Reading an antibody interface on an SCP2 domain

The binder, an antibody Fv, covers a largely helical patch of an SCP2 domain-containing protein from the Bacteroidota/Chlorobiota group, with polar and acidic residues around a hydrophobic centre. Nothing here has been assayed: every structure and every effect on binding is a model's prediction.

Target: MNLNEIKESITKISEKSNKKFNSKLKFIFDDGVIFIDDTKDKIDINNNDCKAECSIKISNDNFHKLIKKELNVSLALINGDIIIEGDMSIAIKIAELFE

Starting design: VH: EVQLVESGGGLVQPGGSLRLSCAASGYTFTNLPIHWVRQAPGKGLEWVGMIDPRDGDTRFNPNFKDRFTISADTSKNTAYLQMNSLRAEDTAVYYCATEGNISIGFAYWGQGTLVTVSS VL: DIQMTQSPSSLSASVGDRVTITCKSSQSISGYRYPGILYAWYQQKPGKAPKLLIYWGSYLESGVPSRFSGSGSGTDFTLTISSLQPEDFATYYCQQSLGYSWTFGQGTKVEIK

Predicted structure:
């Protein structure tokens, strides 16, 4: 899965959800960043490497597994396949979106 | 409601074998690992091991890996703890537990099943 | 292998007291960017299964009263009960999950005077 395909997937997931997390979130992938700003009326999803209250580092392959519900998130956190920095409460809200 | 129910505990002789079951309901069984935790009378909690039901991968406390095995049957939403070569020190209440959505902590526990190893 | 050492092993306190229980890991978890993520606290009453209180080092599990809090850094982690209640009479366990090894502390028994 390339960065553009990942961005499209995140965009579709965010459009399907009615939930706001009112924060700045950054995904860090093998080949770039996807920055999500949900602090305004319209959610902004772009590739700029901006400061975020929560950062999630994950490989492209593991993200693909995650959206297919083929990745155990708890084990991935323990073994470092997913690395979360910053406000962990935002990570909980994001996990609900991927359900 | 997430529910875990252990069964199969009882009295067994030293050197014997026993199979415990953990029936899970209220969530997608393959989404979360199943852990086994034991507690000897008057003692603390001791992690025994775990299984990822998605692929059958297991991890063990080194103290048990030679005598105990963990398996899962995804068609029955059930995990199993097979205990062999039982000793008196294996006398304990055995719990199964699983994690919350993304919490690593054990949010859900069964009621426990007592295993007594005695002549 | 990672060991978790709780202190104290038991304590007696009055209703309304501030209670502090500490847990020390034998290994630093400095290889993780959020070291608290691997720590949890449990309450256990006699004849009952343990109950998760704190996950990720400092986050309250749903339904846990706000008088409970978790904190810590490096190898030292603390559970605090800000104002002890009669229902808090129990044994408390810390847990870590580093390296696919779920290790509990030996427990701390809290007795109400």
């Amino acid at each position: 899965m390339n960065l553009n395909e990942i961005k499209e997937s995140i965009t579709k997931i965010s459009e399907k959800s009615n939930k706001k997390f009112n924060s700045k979130l950054k995904f860090i992938f093998d080949d770039g960043v996807i920055f999500i700003d949900d602090t305004k009326d319209k959610i902004d999803i772009n590739n700029n490497d901006c400061k975020a209250e929560c950062s999630i580092k994950i490989s492209n392959d593991n993200f693909h597994k995650l959206i297919k519900k083929e990745l155990n998130v708890s084990l991935a956190l323990i073994n470092g396949d997913i690395i979360i920095e910053g406000d962990m409460s935002i990570a909980i809200k994001i996990a609900e979106l991927f359900e | 409601e997430v529910q875990l129910v252990e069964s199969g505990g009882g009295l067994v002789q030293p050197g014997g074998s026993l199979r415990l079951s953990c029936a899970a309901s209220g969530y997608t069984f393959t989404n979360l690992p199943i852990h086994w935790v034991r507690q000897a009378p008057g003692k603390g909690l001791e992690w025994v091991g775990m299984i990822d039901p998605r692929d059958g991968d297991t991890r063990f406390n080194p103290n048990f890996k030679d005598r105990f095995t963990i398996s899962a049957d995804t068609s029955k939403n059930t995990a199993y703890l097979q205990m062999n070569s039982l000793r008196a020190e294996d006398t304990a209440v055995y719990y199964c537990a699983t994690e919350g959505n993304i919490s690593i902590g054990f949010a859900y526990w069964g009621q426990g099943t007592l295993v007594t190893v005695s002549s | 292998d990672i060991q978790m050492t709780q202190s104290p092993s038991s304590l007696s306190a009055s209703v309304g007291d501030r209670v502090t229980i500490t847990c020390k890991s034998s290994q630093s978890i400095s290889g993780y960017r959020y070291p608290g993520i691997l720590y949890a606290w449990y309450q256990q009453k006699p004849g009952k299964a343990p109950k998760l209180l704190i996950y990720w080092g400092s986050y309250l599990e749903s339904g846990v009263p706000s008088r409970f809090s978790g904190s810590g850094s490096g190898t030292d982690f603390t559970l605090t009960i800000s104002s002890l209640q009669p229902e808090d009479f129990a044994t408390y366990y810390c847990q870590q999950s580093l390296g696919y090894s779920w290790t509990f502390g030996q427990g701390t028994k809290v007795e109400i005077k």

Numbering is sequential along each chain. Binder residues are labelled heavy-chain or light-chain, and unlabelled residues are the target's. Each variant is built on, and compared with, the best so far, called the working design.

Heavy-chain Leu32 grazes Asn72, while light-chain Tyr100 contacts Ile78 and hydrogen-bonds to Asn79. Does heavy-chain Leu32→Val + light-chain Tyr100→Phe leave affinity intact? Predicted affinity actually increases, and this becomes the working design. The valine still only grazes Asn72. The phenylalanine gives up the hydrogen bond but adds Leu75, which may suit a nonpolar ring, though neither mutation is tested alone.

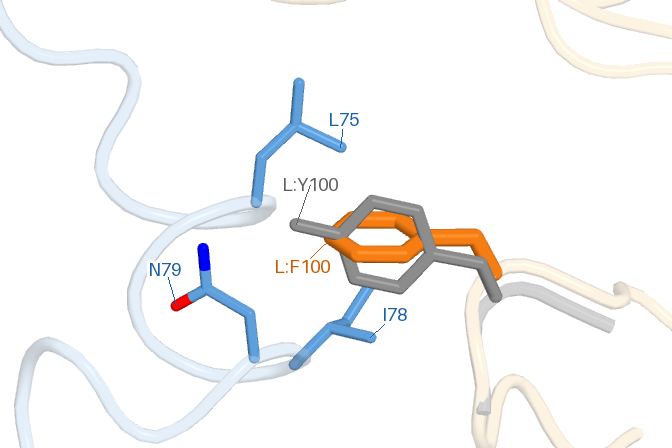
Light-chain Tyr100→Phe beside Leu75, Ile78 and Asn79, with the old side chain gray, the new one orange and target residues blue. Only one of the repeated predictions is pictured each time, with dashes for its possible hydrogen bonds; the text goes by what most predictions agree on, which may be fewer bonds.

Heavy-chain Glu99 lightly touches Ser74, and light-chain Ser97 rests on Ile78. Is heavy-chain Glu99→Asn + light-chain Ser97→Trp a favourable change? No, it is predicted to be unfavourable. No reliable pose emerges, so crowding of Ile78 by the bulky tryptophan is only a guess.

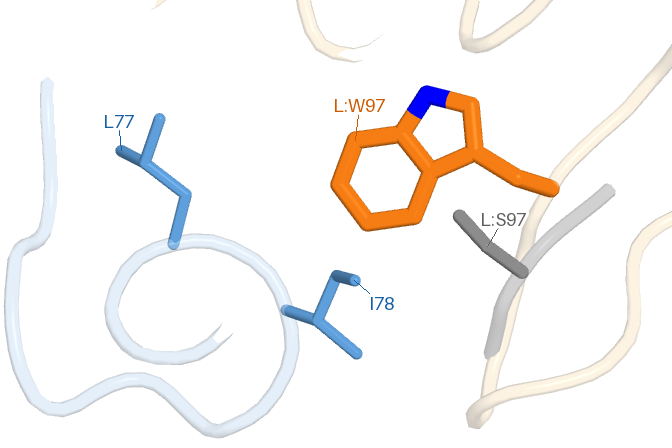
Light-chain Ser97→Trp with Leu77 and Ile78.

Heavy-chain Ile104 lies against Leu77 and Ile78, and light-chain Phe100 against Leu75, Ile78 and Asn79. What's the verdict on heavy-chain Ile104→Tyr + light-chain Phe100→Gly? Very unfavourable, with much weaker modelled binding and an uncertain pose. Tyrosine may be too large for its slot, while glycine leaves no side chain to cover Leu75.

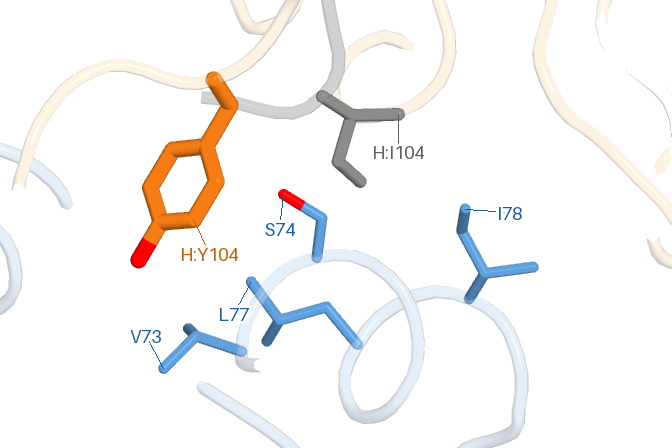
Heavy-chain Ile104→Tyr with Val73, Ser74, Leu77 and Ile78.

Heavy-chain Asn31 brushes Asn72, and light-chain Tyr59 sits on Met88 and Ser89. How is binding affected by heavy-chain Asn31→Ser + light-chain Tyr59→Phe? Hardly at all in the prediction, so the working design stays. The serine remains peripheral. The phenylalanine adds Ile92, but heavy-chain Ile102 loses Ala91, perhaps an even trade.

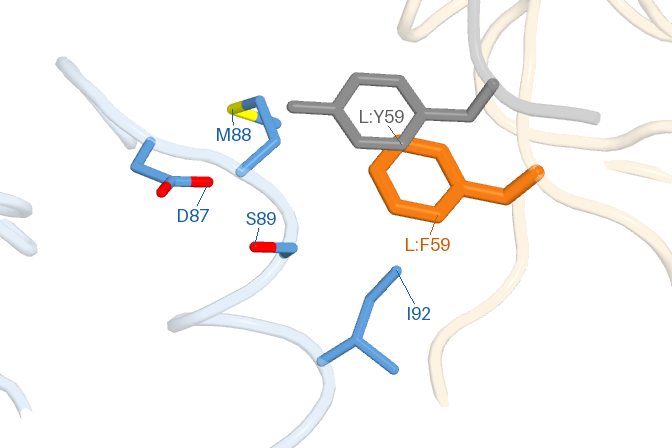
Light-chain Tyr59→Phe with Asp87, Met88, Ser89 and Ile92.

Heavy-chain Ile102 nestles against Val73, Ala91 and Ala95, and light-chain Ser97 meets Ile78. Is binding impaired by heavy-chain Ile102→Phe + light-chain Ser97→Thr? Yes, the model expects it to be. The ring keeps Val73 and Ala95 but misses Ala91, and the threonine still meets Ile78. Either residue may fit less snugly.

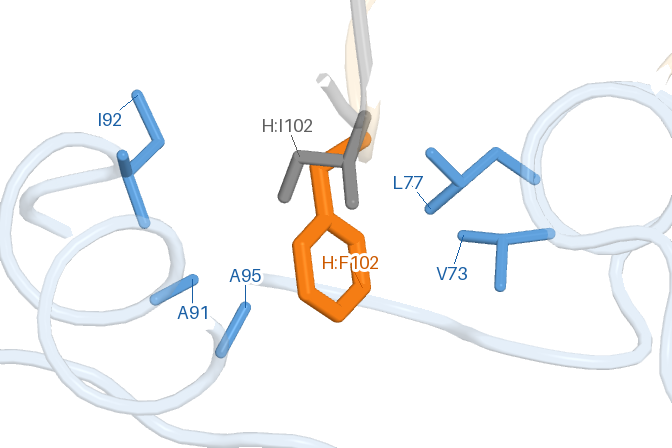
Heavy-chain Ile102→Phe with Val73, Leu77, Ala91, Ile92 and Ala95.

Light-chain Leu38 touches Ile78, and light-chain Tyr59 covers Met88 and Ser89. Does affinity survive light-chain Leu38→Glu + Tyr59→Gln? No, predicted affinity drops sharply, and the model cannot place the binder with confidence. A charge beside Ile78 and the loss of a ring over Met88 are both plausible costs.

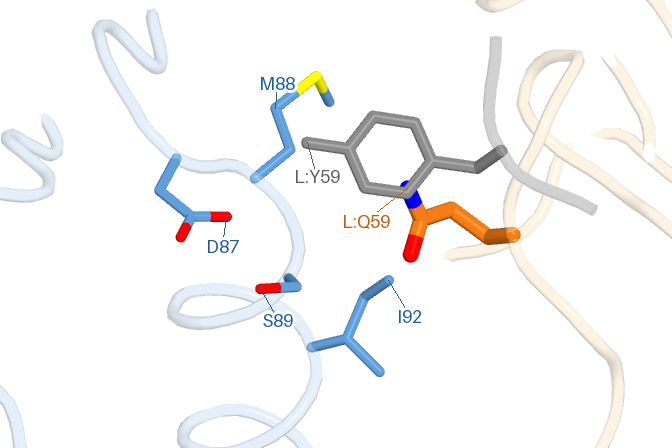
Light-chain Tyr59→Gln with Asp87, Met88, Ser89 and Ile92.

Heavy-chain Asp52 contacts Leu75, and light-chain Trp56 spans Met88 and Ile92. Would heavy-chain Asp52→Arg + light-chain Trp56→Ile be favourable? No, it is computed to be strongly unfavourable, with no dependable pose. Arginine brings bulk and the opposite charge, and isoleucine probably cannot replace the tryptophan's broad face.

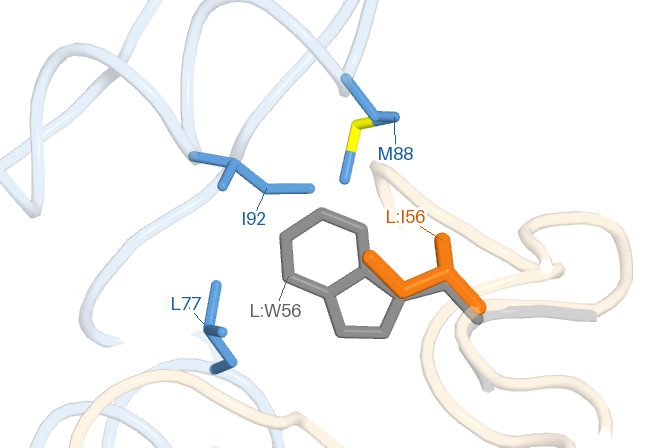
Light-chain Trp56→Ile, laid onto the earlier design's pose, with Leu77, Met88 and Ile92.

Heavy-chain Ile102 touches Val73, Ala91 and Ala95, and light-chain Tyr59 touches Met88 and Ser89. What's the verdict on heavy-chain Ile102→Tyr + light-chain Tyr59→Phe? Neutral: predicted binding is about the same, and neither is kept. The new tyrosine trades Val73 and Ala91 for Ile92, which the phenylalanine also reaches. This spot can apparently accommodate a ring.

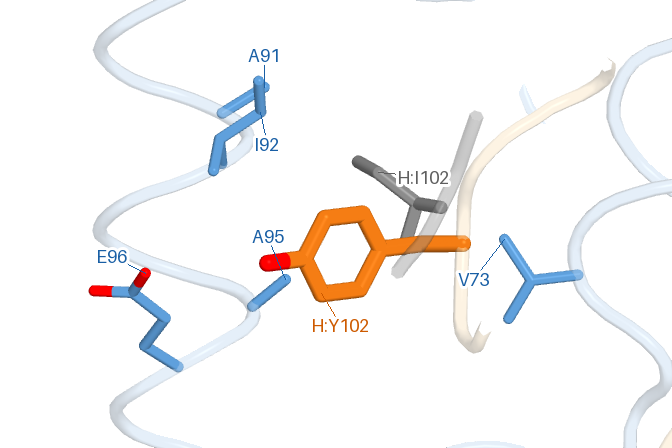
Heavy-chain Ile102→Tyr with Val73, Ala91, Ile92, Ala95 and Glu96.

Heavy-chain Pro33 leans on Leu75, and light-chain Tyr59 on Met88 and Ser89. How does binding respond to heavy-chain Pro33→Asn + light-chain Tyr59→Phe? Very positively in the model, and both enter the working design. The asparagine hydrogen-bonds to Asn72, and the phenylalanine adds Ile92. Heavy-chain Met50 and Asp52 leave Leu75, while the light chain gains contacts with Leu77, Ile78 and Ala91. Since the same phenylalanine appears in two neutral variants, the asparagine is the likelier driver, though it is never tested alone.

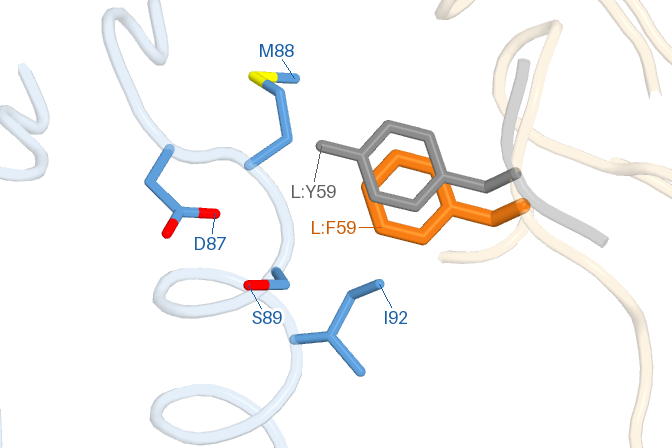
Light-chain Tyr59→Phe with Asp87, Met88, Ser89 and Ile92.

Light-chain Arg33 forms a salt bridge with Glu85, and light-chain Phe100 covers Leu75, Ile78 and Asn79. Is binding impaired by light-chain Arg33→Lys + Phe100→Asn? No, predicted binding is preserved, though the working design is unchanged. Lysine keeps the salt bridge. The asparagine loses Ile78 but holds Leu75 and hydrogen-bonds to Asn79, which may compensate.

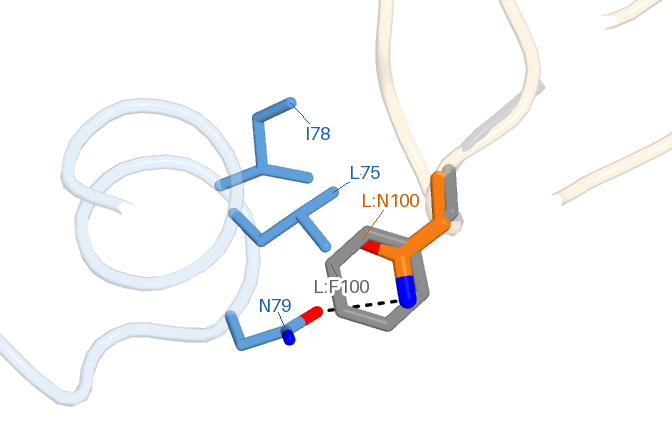
Light-chain Phe100→Asn with Leu75, Ile78 and Asn79.

Heavy-chain Asn101 hydrogen-bonds to the target's Glu99, and light-chain Ile37 touches Leu77. Does heavy-chain Asn101→Asp + light-chain Ile37→Ala leave affinity intact? No, computed affinity falls steeply. The aspartate sits near the target's Glu96 and Glu99, probably repelling them, and the short alanine keeps no stable contact.

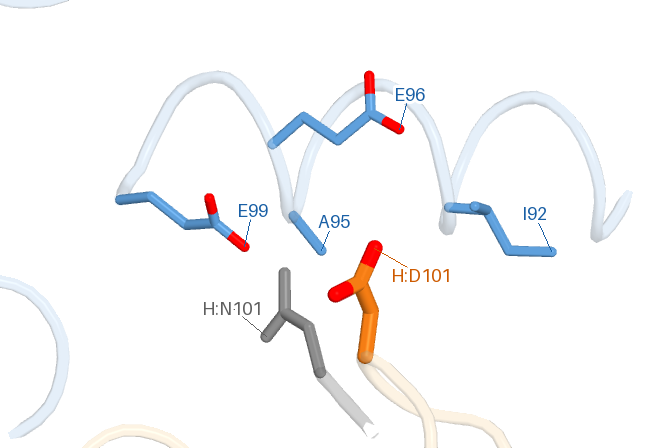
Heavy-chain Asn101→Asp with the target's Ile92, Ala95, Glu96 and Glu99.

Light-chain Tyr34 rests on Met88, and light-chain Trp102 on Ile78. Is light-chain Tyr34→Ile + Trp102→Lys a favourable change? No, the prediction is heavily unfavourable. The isoleucine keeps Met88 and adds Ile84, but the lysine only skims Ile78. Heavy-chain Asn33 and Asp52 lose their hydrogen bonds to Asn72, and new backbone bonds at Ser74 apparently do not make up for these losses.

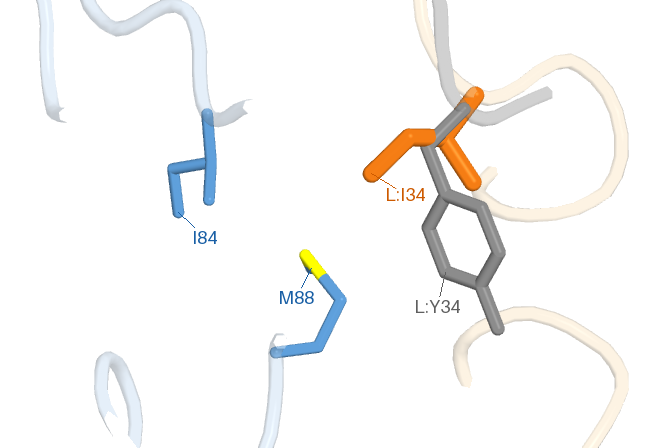
Light-chain Tyr34→Ile with Ile84 and Met88.

Light-chain Tyr32 lies on Ile78 and hydrogen-bonds to its backbone, while the framework's light-chain Tyr55 contacts Ile92. What's the verdict on light-chain Tyr32→Phe + Tyr55→Arg? Unfavourable, with far weaker predicted binding. The phenylalanine stays on Ile78 but has no hydroxyl for the bond, and the arginine hardly reaches Ile92. Both losses may matter.

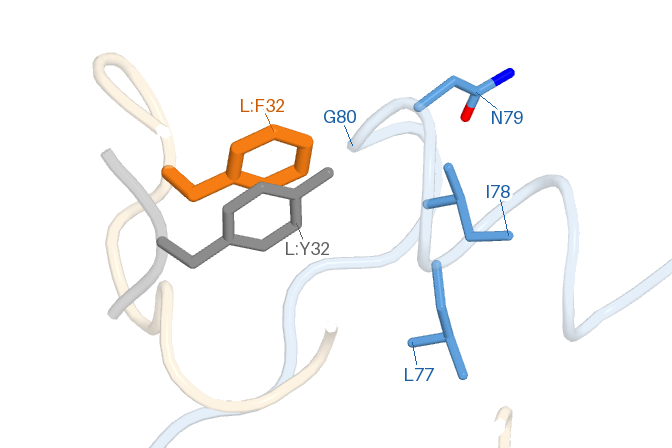
Light-chain Tyr32→Phe with Leu77, Ile78, Asn79 and Gly80.

Light-chain Leu38 meets Ile78, and light-chain Phe59 meets Met88, Ser89 and Ile92. How is binding affected by light-chain Leu38→Trp + Phe59→Tyr? Very negatively, the model predicts. The tyrosine loses Ile92. The tryptophan adds Leu77, but its bulk may displace its own loop: light-chain Tyr32 leaves Ile78, and light-chain Arg33 shifts its packing from Glu85 to Ile83.

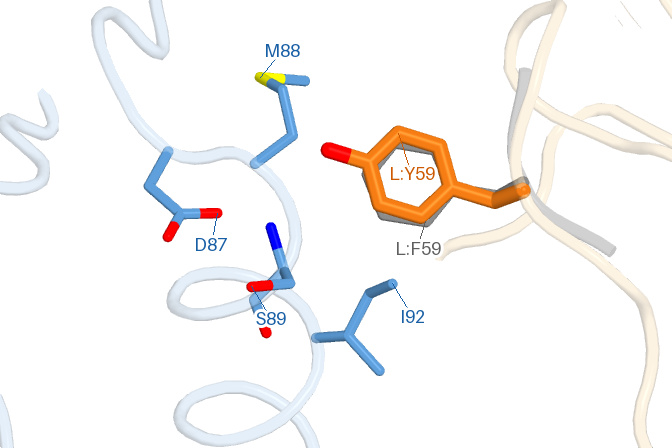
Light-chain Phe59→Tyr with Asp87, Met88, Ser89 and Ile92.

Heavy-chain Arg54 lies along Glu70 and hydrogen-bonds to the Leu71 backbone, and light-chain Tyr55 touches Ile92. Does heavy-chain Arg54→Asn + light-chain Tyr55→Phe impair binding? Yes, predicted binding weakens. The phenylalanine retains Ile92, but the asparagine merely brushes Lys69 and Glu70, probably too short to replace arginine.

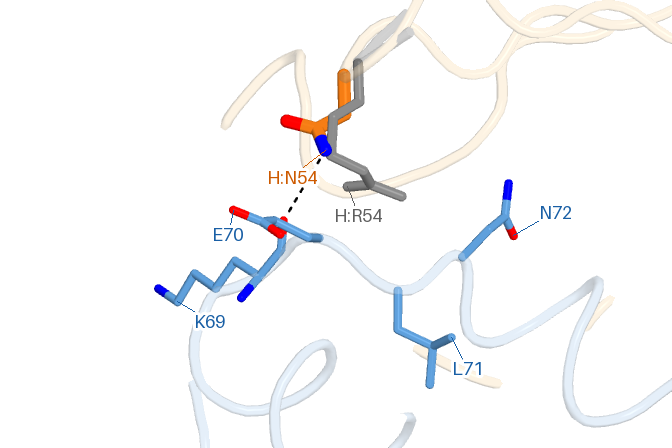
Heavy-chain Arg54→Asn with Lys69, Glu70, Leu71 and Asn72.

Heavy-chain Arg54 engages Glu70 and Leu71, and light-chain Ser97 sits against Ile78. Does affinity hold with heavy-chain Arg54→Thr + light-chain Ser97→Tyr? No, modelled affinity plunges, and the pose is unresolved. Threonine lacks arginine's reach and charge, and tyrosine may crowd Ile78.

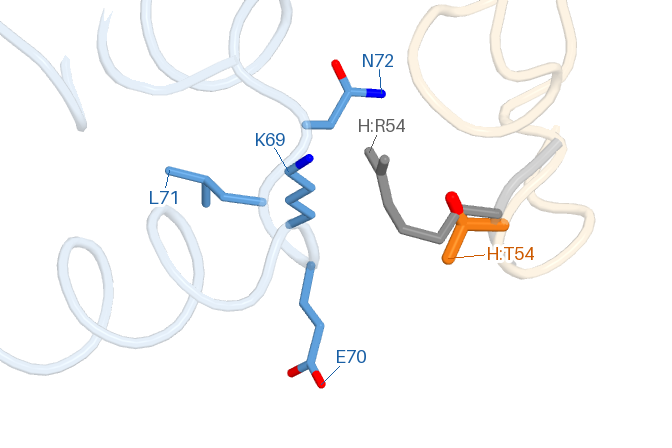
Heavy-chain Arg54→Thr, laid onto the earlier design's pose, with Lys69, Glu70, Leu71 and Asn72.

Heavy-chain Asn33 hydrogen-bonds to Asn72, and light-chain Phe100 contacts Leu75, Ile78 and Asn79. Is heavy-chain Asn33→Pro + light-chain Phe100→Tyr favourable? No, it is predicted to be far worse. Proline returns to Leu75 and cannot make the Asn72 bond, and heavy-chain Glu99 loses its bond to Ser74. The tyrosine bonds to Asn79 but loses Ile78. Since asparagine is tolerated there with similar contacts, the proline is the likelier cause.

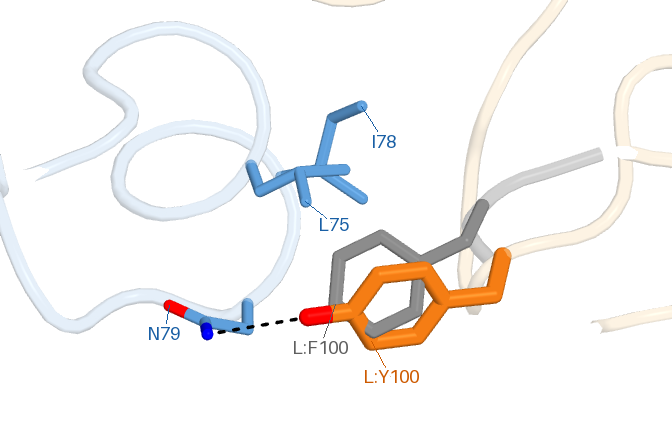
Light-chain Phe100→Tyr with Leu75, Ile78 and Asn79.

Heavy-chain Arg54 lies beside Glu70 and Leu71, and light-chain Arg33 pairs with Glu85. What's the verdict on heavy-chain Arg54→Glu + light-chain Arg33→Leu? Unfavourable, with much weaker computed binding and no trustworthy pose. Both remove a positive charge next to a target glutamate, and the new glutamate probably adds repulsion.

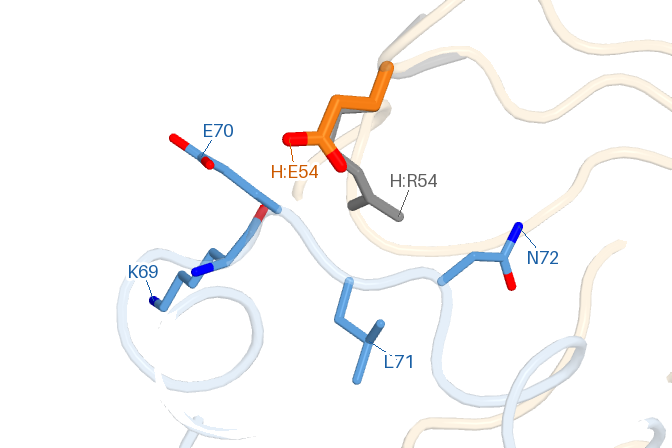
Heavy-chain Arg54→Glu, laid onto the earlier design's pose, with Lys69, Glu70, Leu71 and Asn72.

The best design overall carries heavy-chain Leu32→Val + Pro33→Asn and light-chain Tyr59→Phe + Tyr100→Phe. Its predicted binding is far better than the starting design's, and its interface is modelled with confidence.

Final design: VH: EVQLVESGGGLVQPGGSLRLSCAASGYTFTNVNIHWVRQAPGKGLEWVGMIDPRDGDTRFNPNFKDRFTISADTSKNTAYLQMNSLRAEDTAVYYCATEGNISIGFAYWGQGTLVTVSS VL: DIQMTQSPSSLSASVGDRVTITCKSSQSISGYRYPGILYAWYQQKPGKAPKLLIYWGSFLESGVPSRFSGSGSGTDFTLTISSLQPEDFATYYCQQSLGFSWTFGQGTKVEIK

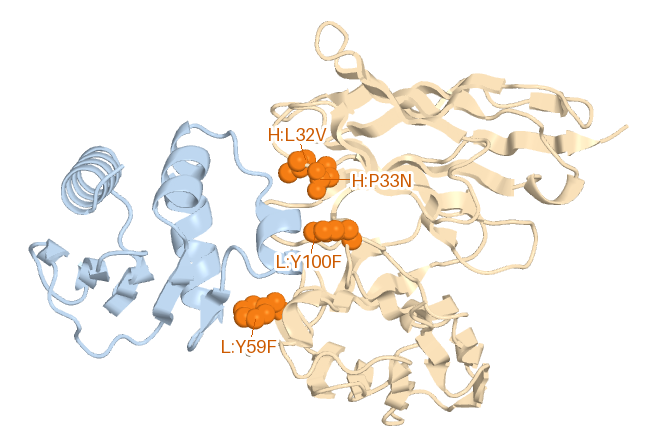
The whole final complex, with the target pale blue, the binder pale orange and side chains that differ from the start as orange spheres.

Because the mutations come in pairs, lessons about single positions are inferences. The predictions favour well-fitted hydrophobic cover over the centre: heavy-chain Ile104 and light-chain Ile37, Leu38 and Trp102 around Leu77 and Ile78, and rings at light-chain 55, 56 and 59 over Met88 and Ile92. Light-chain 97 does best small. Light-chain 100 accepts phenylalanine or asparagine, and heavy-chain 102 isoleucine or tyrosine.

Around the rim, they favour hydrogen bonds from heavy-chain Asn33 and Asp52 to Asn72, from heavy-chain Asn101 to the target's Glu99, and from light-chain Tyr32 to the Ile78 backbone. They also favour long, positive side chains facing the glutamates: arginine at heavy-chain 54 near Glu70, and arginine or lysine at light-chain 33 for Glu85. They disfavour acids beside the target's glutamates, charges on its hydrophobic centre, and extra bulk pressed against Ile78.